A binder for this site on a putative bacterial pre-16S rRNA nuclease had to meet two chemical demands at once. The largely helical surface mixed aliphatic side chains, which are best shielded from water, with charged and amide groups, which are costly to bury without a partner.

Target sequence: MRYLGIDFGTKRLGVAISDETGTIAGKYGTIDSKGLKNDLERLKSIIEKEGIQKVVVGYPRNMDGSSGATAQKVEAFVSGLESLVDIPVETWDERLSSISAEKLLIKGDVRRKKRRKVIDQVAAVIILQNYLDYQSLSIR

The starting design was a 68-residue minibinder with two helices joined by an acidic loop: QKISKEELKEEIIKFIIRQIAKFLAQLKKFSEQDDDDDEEFRALIIELLGKNLKNNIKFYLKILEDYQ

All structures and outcomes here were computed, and no affinity was measured. Each design was compared with its parent, the best design up to that point. Mutations always refer to the binder; residues numbered above 68 belong to the target, and lower-numbered target residues are identified as such.

## Design 1

Predicted affinity fell with Q26→H and N55→D. In the parent, Q26 in helix 1 hydrogen-bonded to Q129 and the backbone of target A25, while N55 in helix 2 lay against S98 and I99. The variant could not be placed reliably, although a new charge beside I99 may have been costly.

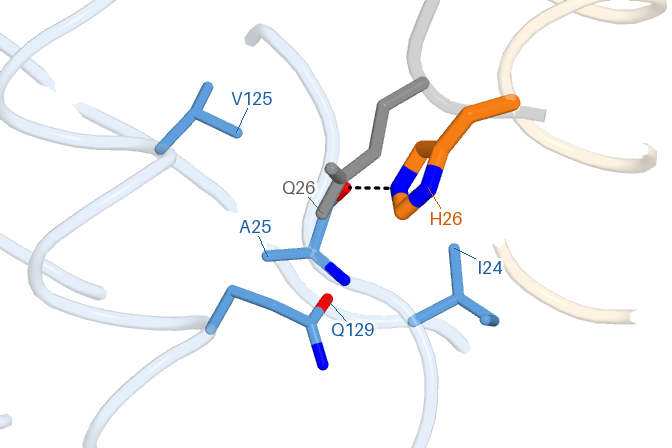
Q26→H near target I24, A25, V125 and Q129, with the old side chain gray, the new one orange and target residues blue. Each close-up shows one of several predicted models, with close polar atoms joined by dashes; the text counts only contacts that most of the models share.

## Design 2

Together, F15→Q, E40→K, L48→E and K51→I were computed to be unfavorable. No dependable complex emerged. Plausibly, E48 brought a carboxylate to I119 and V122, where leucine had packed, and K40 repelled R112 and R115, the former salt-bridge partners of E40.

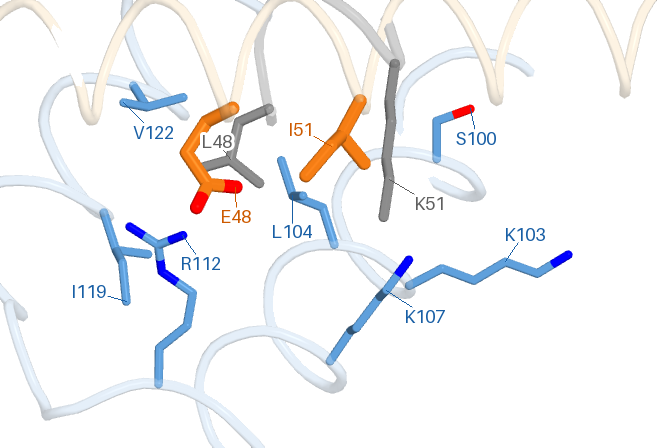
L48→E and K51→I with target K103, K107, I119 and V122.

## Design 3

The calculation disfavored F15→H, D36→L, E47→W and N52→Y. Two salt bridges, D36 to K114 and E47 to K107, could no longer form, and a large ring replaced the amide beside I126. With the binding mode uncertain, the cause remained unresolved.

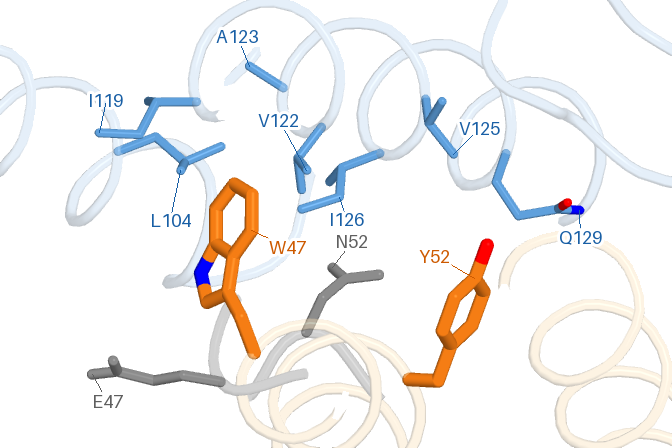
E47→W and N52→Y, overlaid on the parent's pose, near target L104, V122 and I126.

## Design 4

With L44→E and Y60→L, predicted binding was weaker. These helix 2 residues had rested on I119 and L137, respectively. The new pose was unreliable, but glutamate seemed a poor partner for the hydrocarbon side chain of I119.

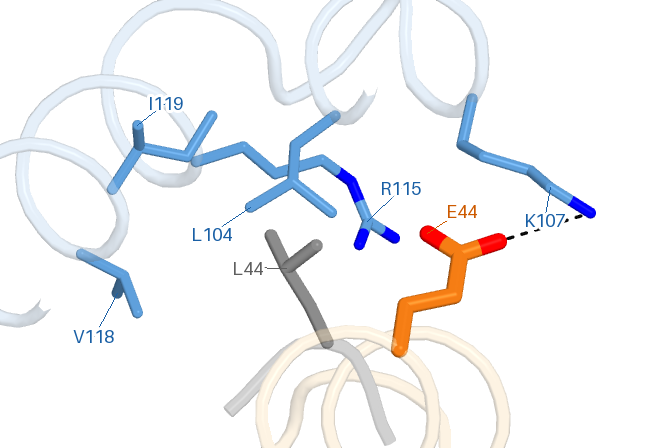
L44→E among target K107, R115, V118 and I119.

## Design 5

E11→T, K22→I, L44→E and L49→N lowered predicted affinity. Again no pose was well defined. The K22 salt bridge to D133 was removed, and two leucines covering I119, V122 and I126 became polar, which probably left this hydrophobic patch poorly matched.

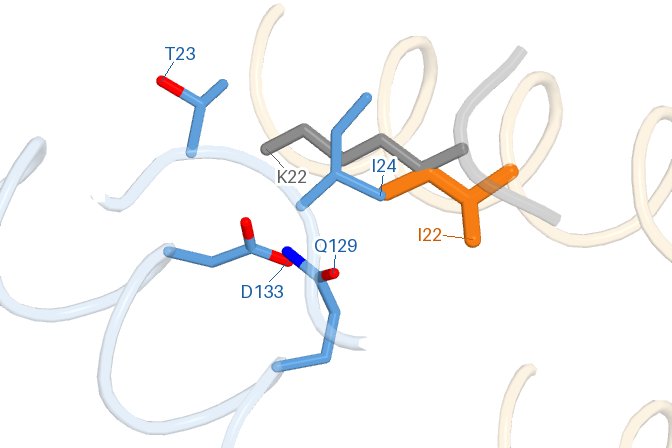
K22→I beside target T23, I24, Q129 and D133.

## Design 6

Predicted affinity was essentially unchanged by Q19→R, K22→F, N52→F and N56→Q, so the parent was retained. R19 took over the salt bridge to D133, F22 lay on V125 and Q129, F52 covered I126 and N130, and Q56 preserved the hydrogen bond to N130. However, the binder shifted and Q26 lost both its hydrogen bonds, perhaps offsetting the added packing.

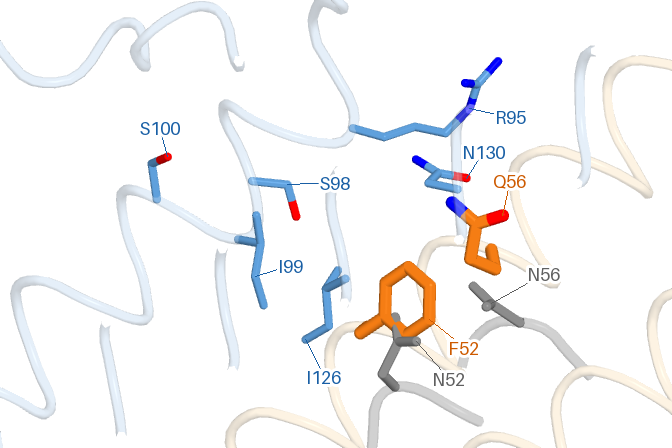
N52→F and N56→Q near target I99, I126 and N130.

## Design 7

Q26→H, E47→R and L49→F made predicted binding much stronger, and this design became the parent. In a shifted pose, H26 kept the hydrogen bond to the backbone of target A25 and packed against V125 and Q129. R47 exchanged the K107 salt bridge for one with E102 and also leaned on I106. F49 reached V125 in addition to V122 and I126, suggesting that the ring covered the patch more fully than leucine. No mutation could be credited alone, but histidine at 26, also present in design 1, was evidently acceptable in this context.

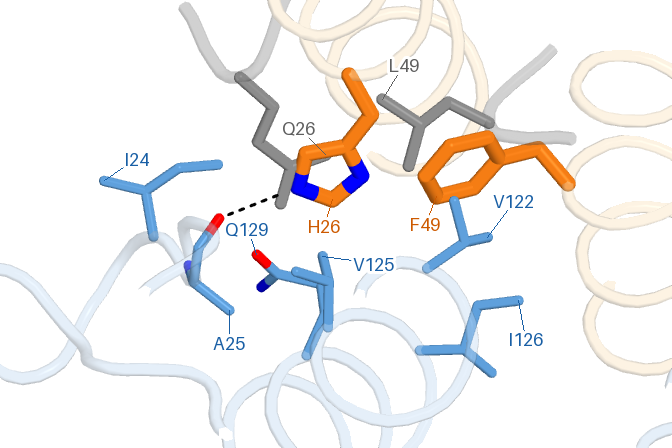
Q26→H and L49→F against target A25, V122, V125, I126 and Q129.

## Design 8

The pair A21→I and F41→E was computed to be unfavorable. Position 21 made no persistent contact before or after. In helix 2, F41 had spanned V110, R115, V118 and I119, whereas E41 touched only V118, although neighboring E40 regained its salt bridge to R115. The contacts alone did not establish which mutation was responsible.

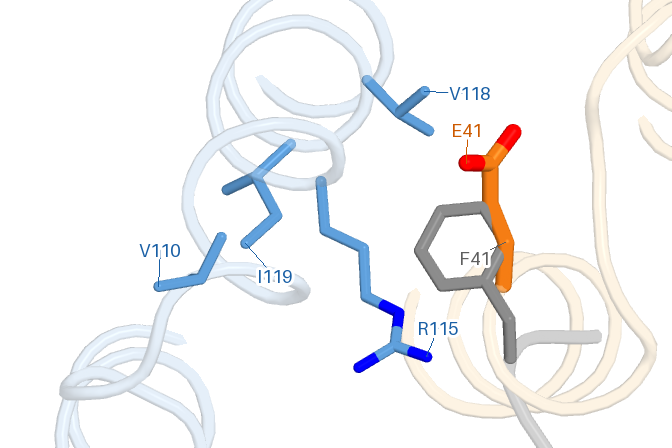
F41→E with target V110, R115, V118 and I119.

## Design 9

Predicted affinity rose with Q19→I and F41→E, and both were carried forward. I19 gave up a hydrogen bond to D133 and only grazed that residue. E41 again touched just V118, while E40 paired with R115 and L44 reached V110. An acid may have been tolerable so near the target's basic residues. Since design 8 shared F41→E, the difference pointed to positions 19 and 21, for reasons the contacts did not reveal.

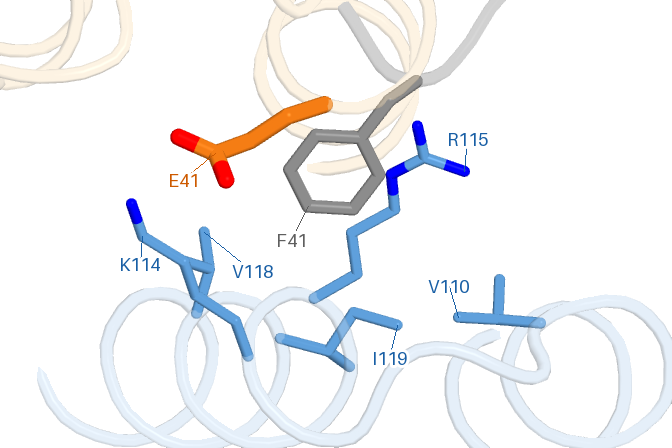
F41→E near target V110, K114, R115 and V118.

## Design 10

D35→N, I45→V and N56→P were strongly disfavored by the calculation, which found no trustworthy pose. D35 in the loop had paired with K114, I45 had packed on V118, and N56 had hydrogen-bonded to N130. Proline could not supply that bond and probably distorted helix 2.

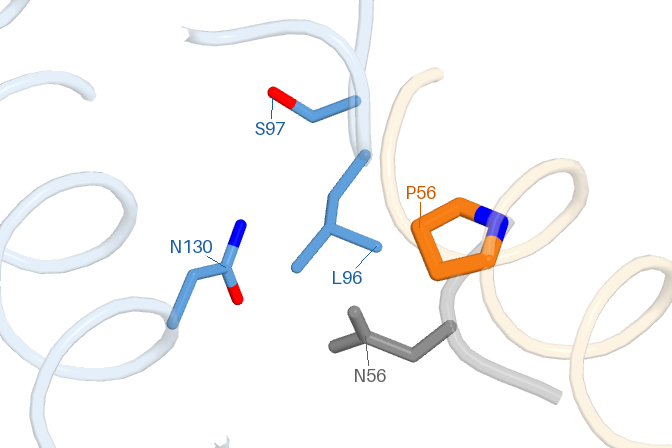
N56→P, superimposed on the parent's pose, near target L96, S97 and N130.

## Design 11

Predicted affinity fell sharply with L8→R, E41→A, F59→I and Y60→W. In the parent, L8, F59 and Y60 had met a largely nonpolar surface formed by L96, Y134, L137 and I139. Adding charge and reshaping two aromatic side chains may have spoiled that fit, but the modelled complex was too uncertain to tell.

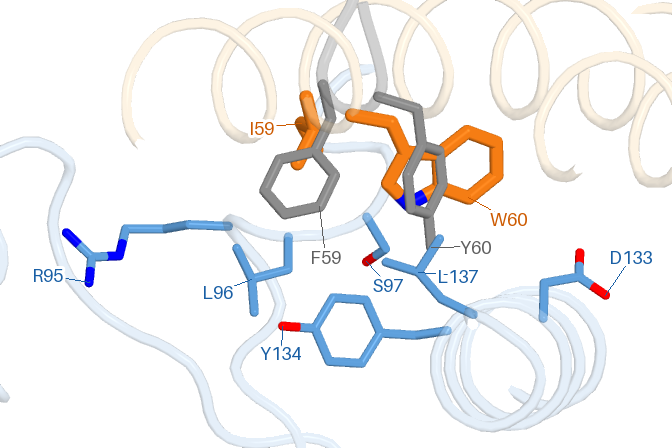
Y60→W and F59→I with target L96, Y134 and L137.

## Design 12

H26→Q, Q33→E and D35→P weakened predicted binding. Glutamine kept the hydrogen bonds to target A25 and Q129 but lacked the ring's packing against target I24 and Q129. E33 gained contact with target K27, while P35 forfeited the K114 salt bridge and L44 left I119. Any of these losses might have contributed.

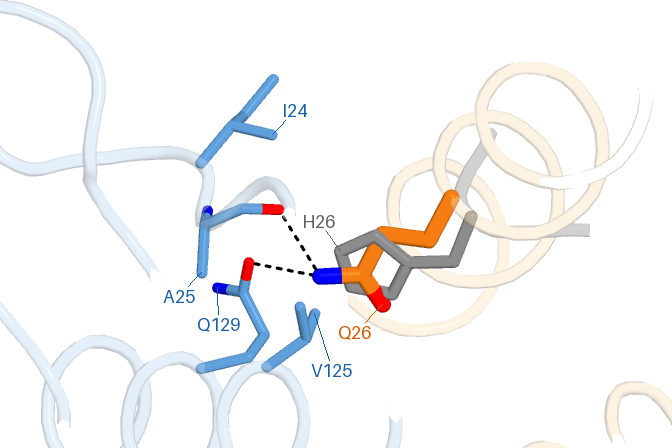
H26→Q beside target I24, A25, V125 and Q129.

## Design 13

The combination K22→R, L48→M, N56→I and F59→I was computed to be highly unfavorable, and its placement was unresolved. L48 had nestled among I99, I106, I119 and V122, where flexible methionine may have fitted less well. I56 could not hydrogen-bond to N130, echoing design 10, and F59→I recurred from design 11.

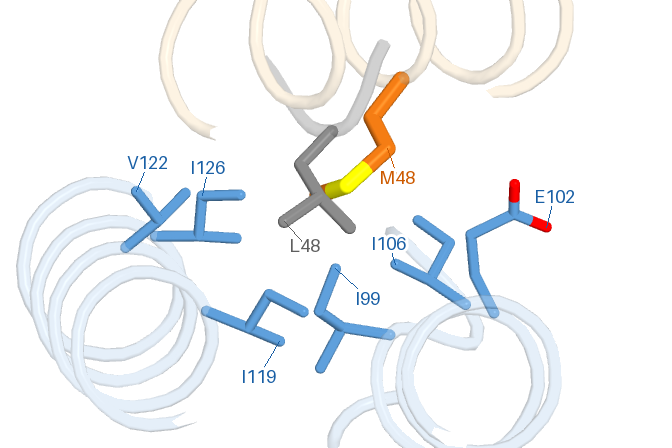
L48→M, laid onto the parent's pose, among target I99, I106, I119 and V122.

## Design 14

K29→Q and I63→L left predicted affinity about level and were not retained. Q29 in helix 1 formed a hydrogen bond to the backbone of target K27, where lysine had made no lasting contact. Position 63 merely brushed L137 instead of I139. The added bond thus brought no evident net gain.

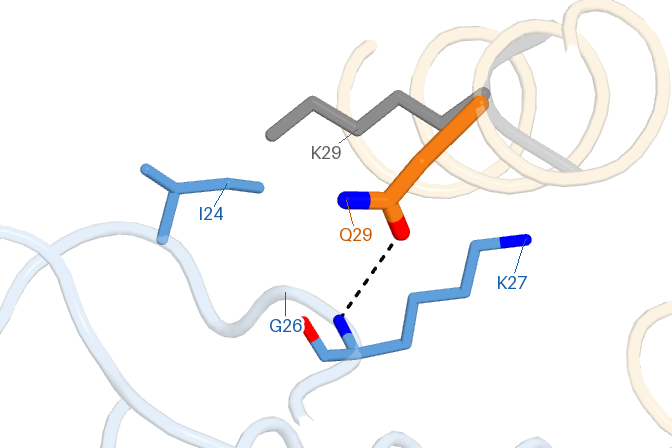
K29→Q near target I24, G26 and K27.

## Design 15

With L8→F, F15→S and D35→P, predicted affinity fell. All three positions disengaged: 8 from I139, 15 from D133 and L137, and 35 from K114. F59 also left L96, and Y60 left Y134. The decline may have reflected these accumulated losses, which nothing replaced.

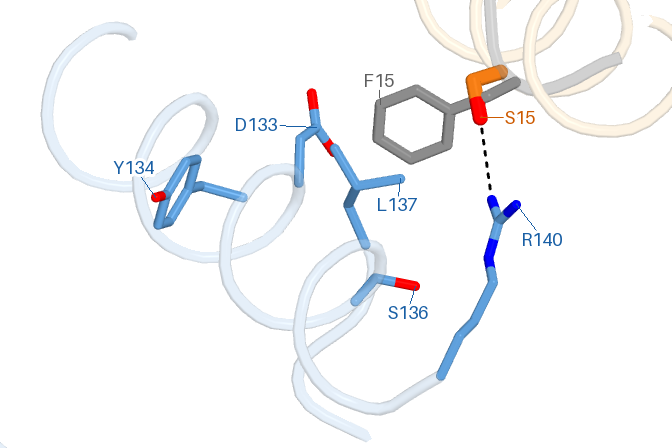
F15→S with target D133, Y134 and L137.

## Design 16

The calculation favored F15→D, K29→Q, D36→S and Y60→R, making this design the new parent. Q29 again bonded to the backbone of target K27 and now also packed against target G26 and K27, while I63 settled on I139. D15, S36 and R60 only skimmed L137, K114 and D133, respectively. The aromatic contacts of F15 and Y60 were therefore dispensable here. Because K29→Q had accompanied no gain in design 14, the improvement could not be assigned to it alone.

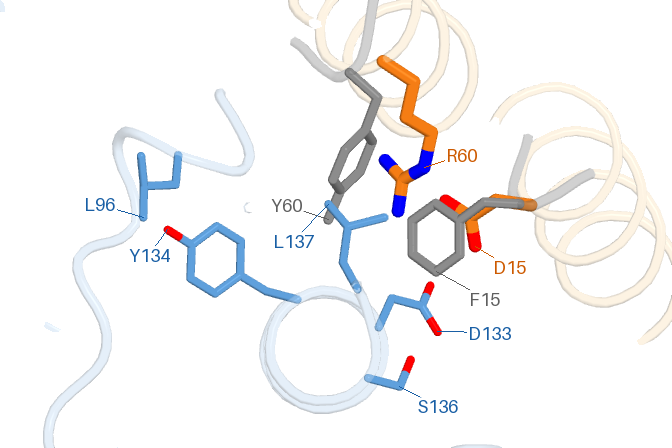
Y60→R and F15→D near target D133, Y134 and L137.

## The resulting interface

Design 16 was the best overall, with a confidently modelled interface and far stronger predicted binding than the start. It combined the mutations of designs 7, 9 and 16.

Final sequence: QKISKEELKEEIIKDIIRIIAKFLAHLKQFSEQDDSDDEEERALIIRLFGKNLKNNIKFRLKILEDYQ

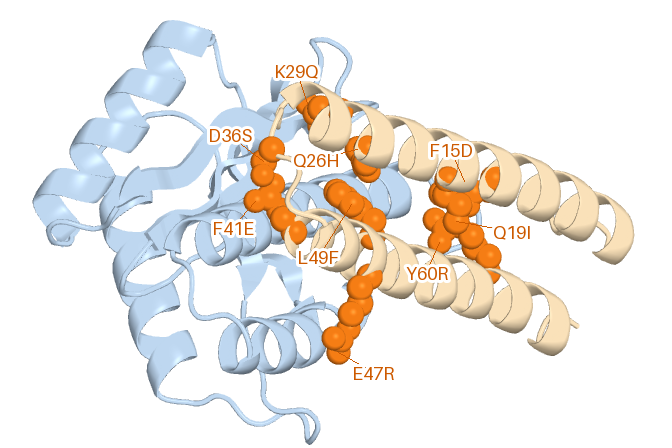
The final complex, with the target pale blue, the binder pale orange and side chains differing from the start shown as orange spheres.

The predictions favored a hydrophobic center, with binder F30, L44, I45, L48 and F49 covering the target helix from V118 to I126. Aliphatic side chains suited 44, 45 and 48, and an aromatic ring suited 49. Beside this center, the favored design held the target's A25–K27 strand through backbone hydrogen bonds from H26 and Q29, and offered the amides N52 and N56 to N130.

Around the rim, the predictions favored complementary charges: binder K22 against D133, R47 and K51 against E102, and acidic D38 and E40 toward the R112 and R115 cluster. Binder L8, I12 and I63 supplied aliphatic contacts to I139, whereas positions 15, 41 and 60 could give up their rings in the right context.

The changes to avoid, according to the predictions, were polar residues at 44, 48 or 49, loss of hydrogen bonding at 56, isoleucine at 59 and removal of the acid at 35. Each appeared only alongside other mutations, so these remained inferences about individual positions.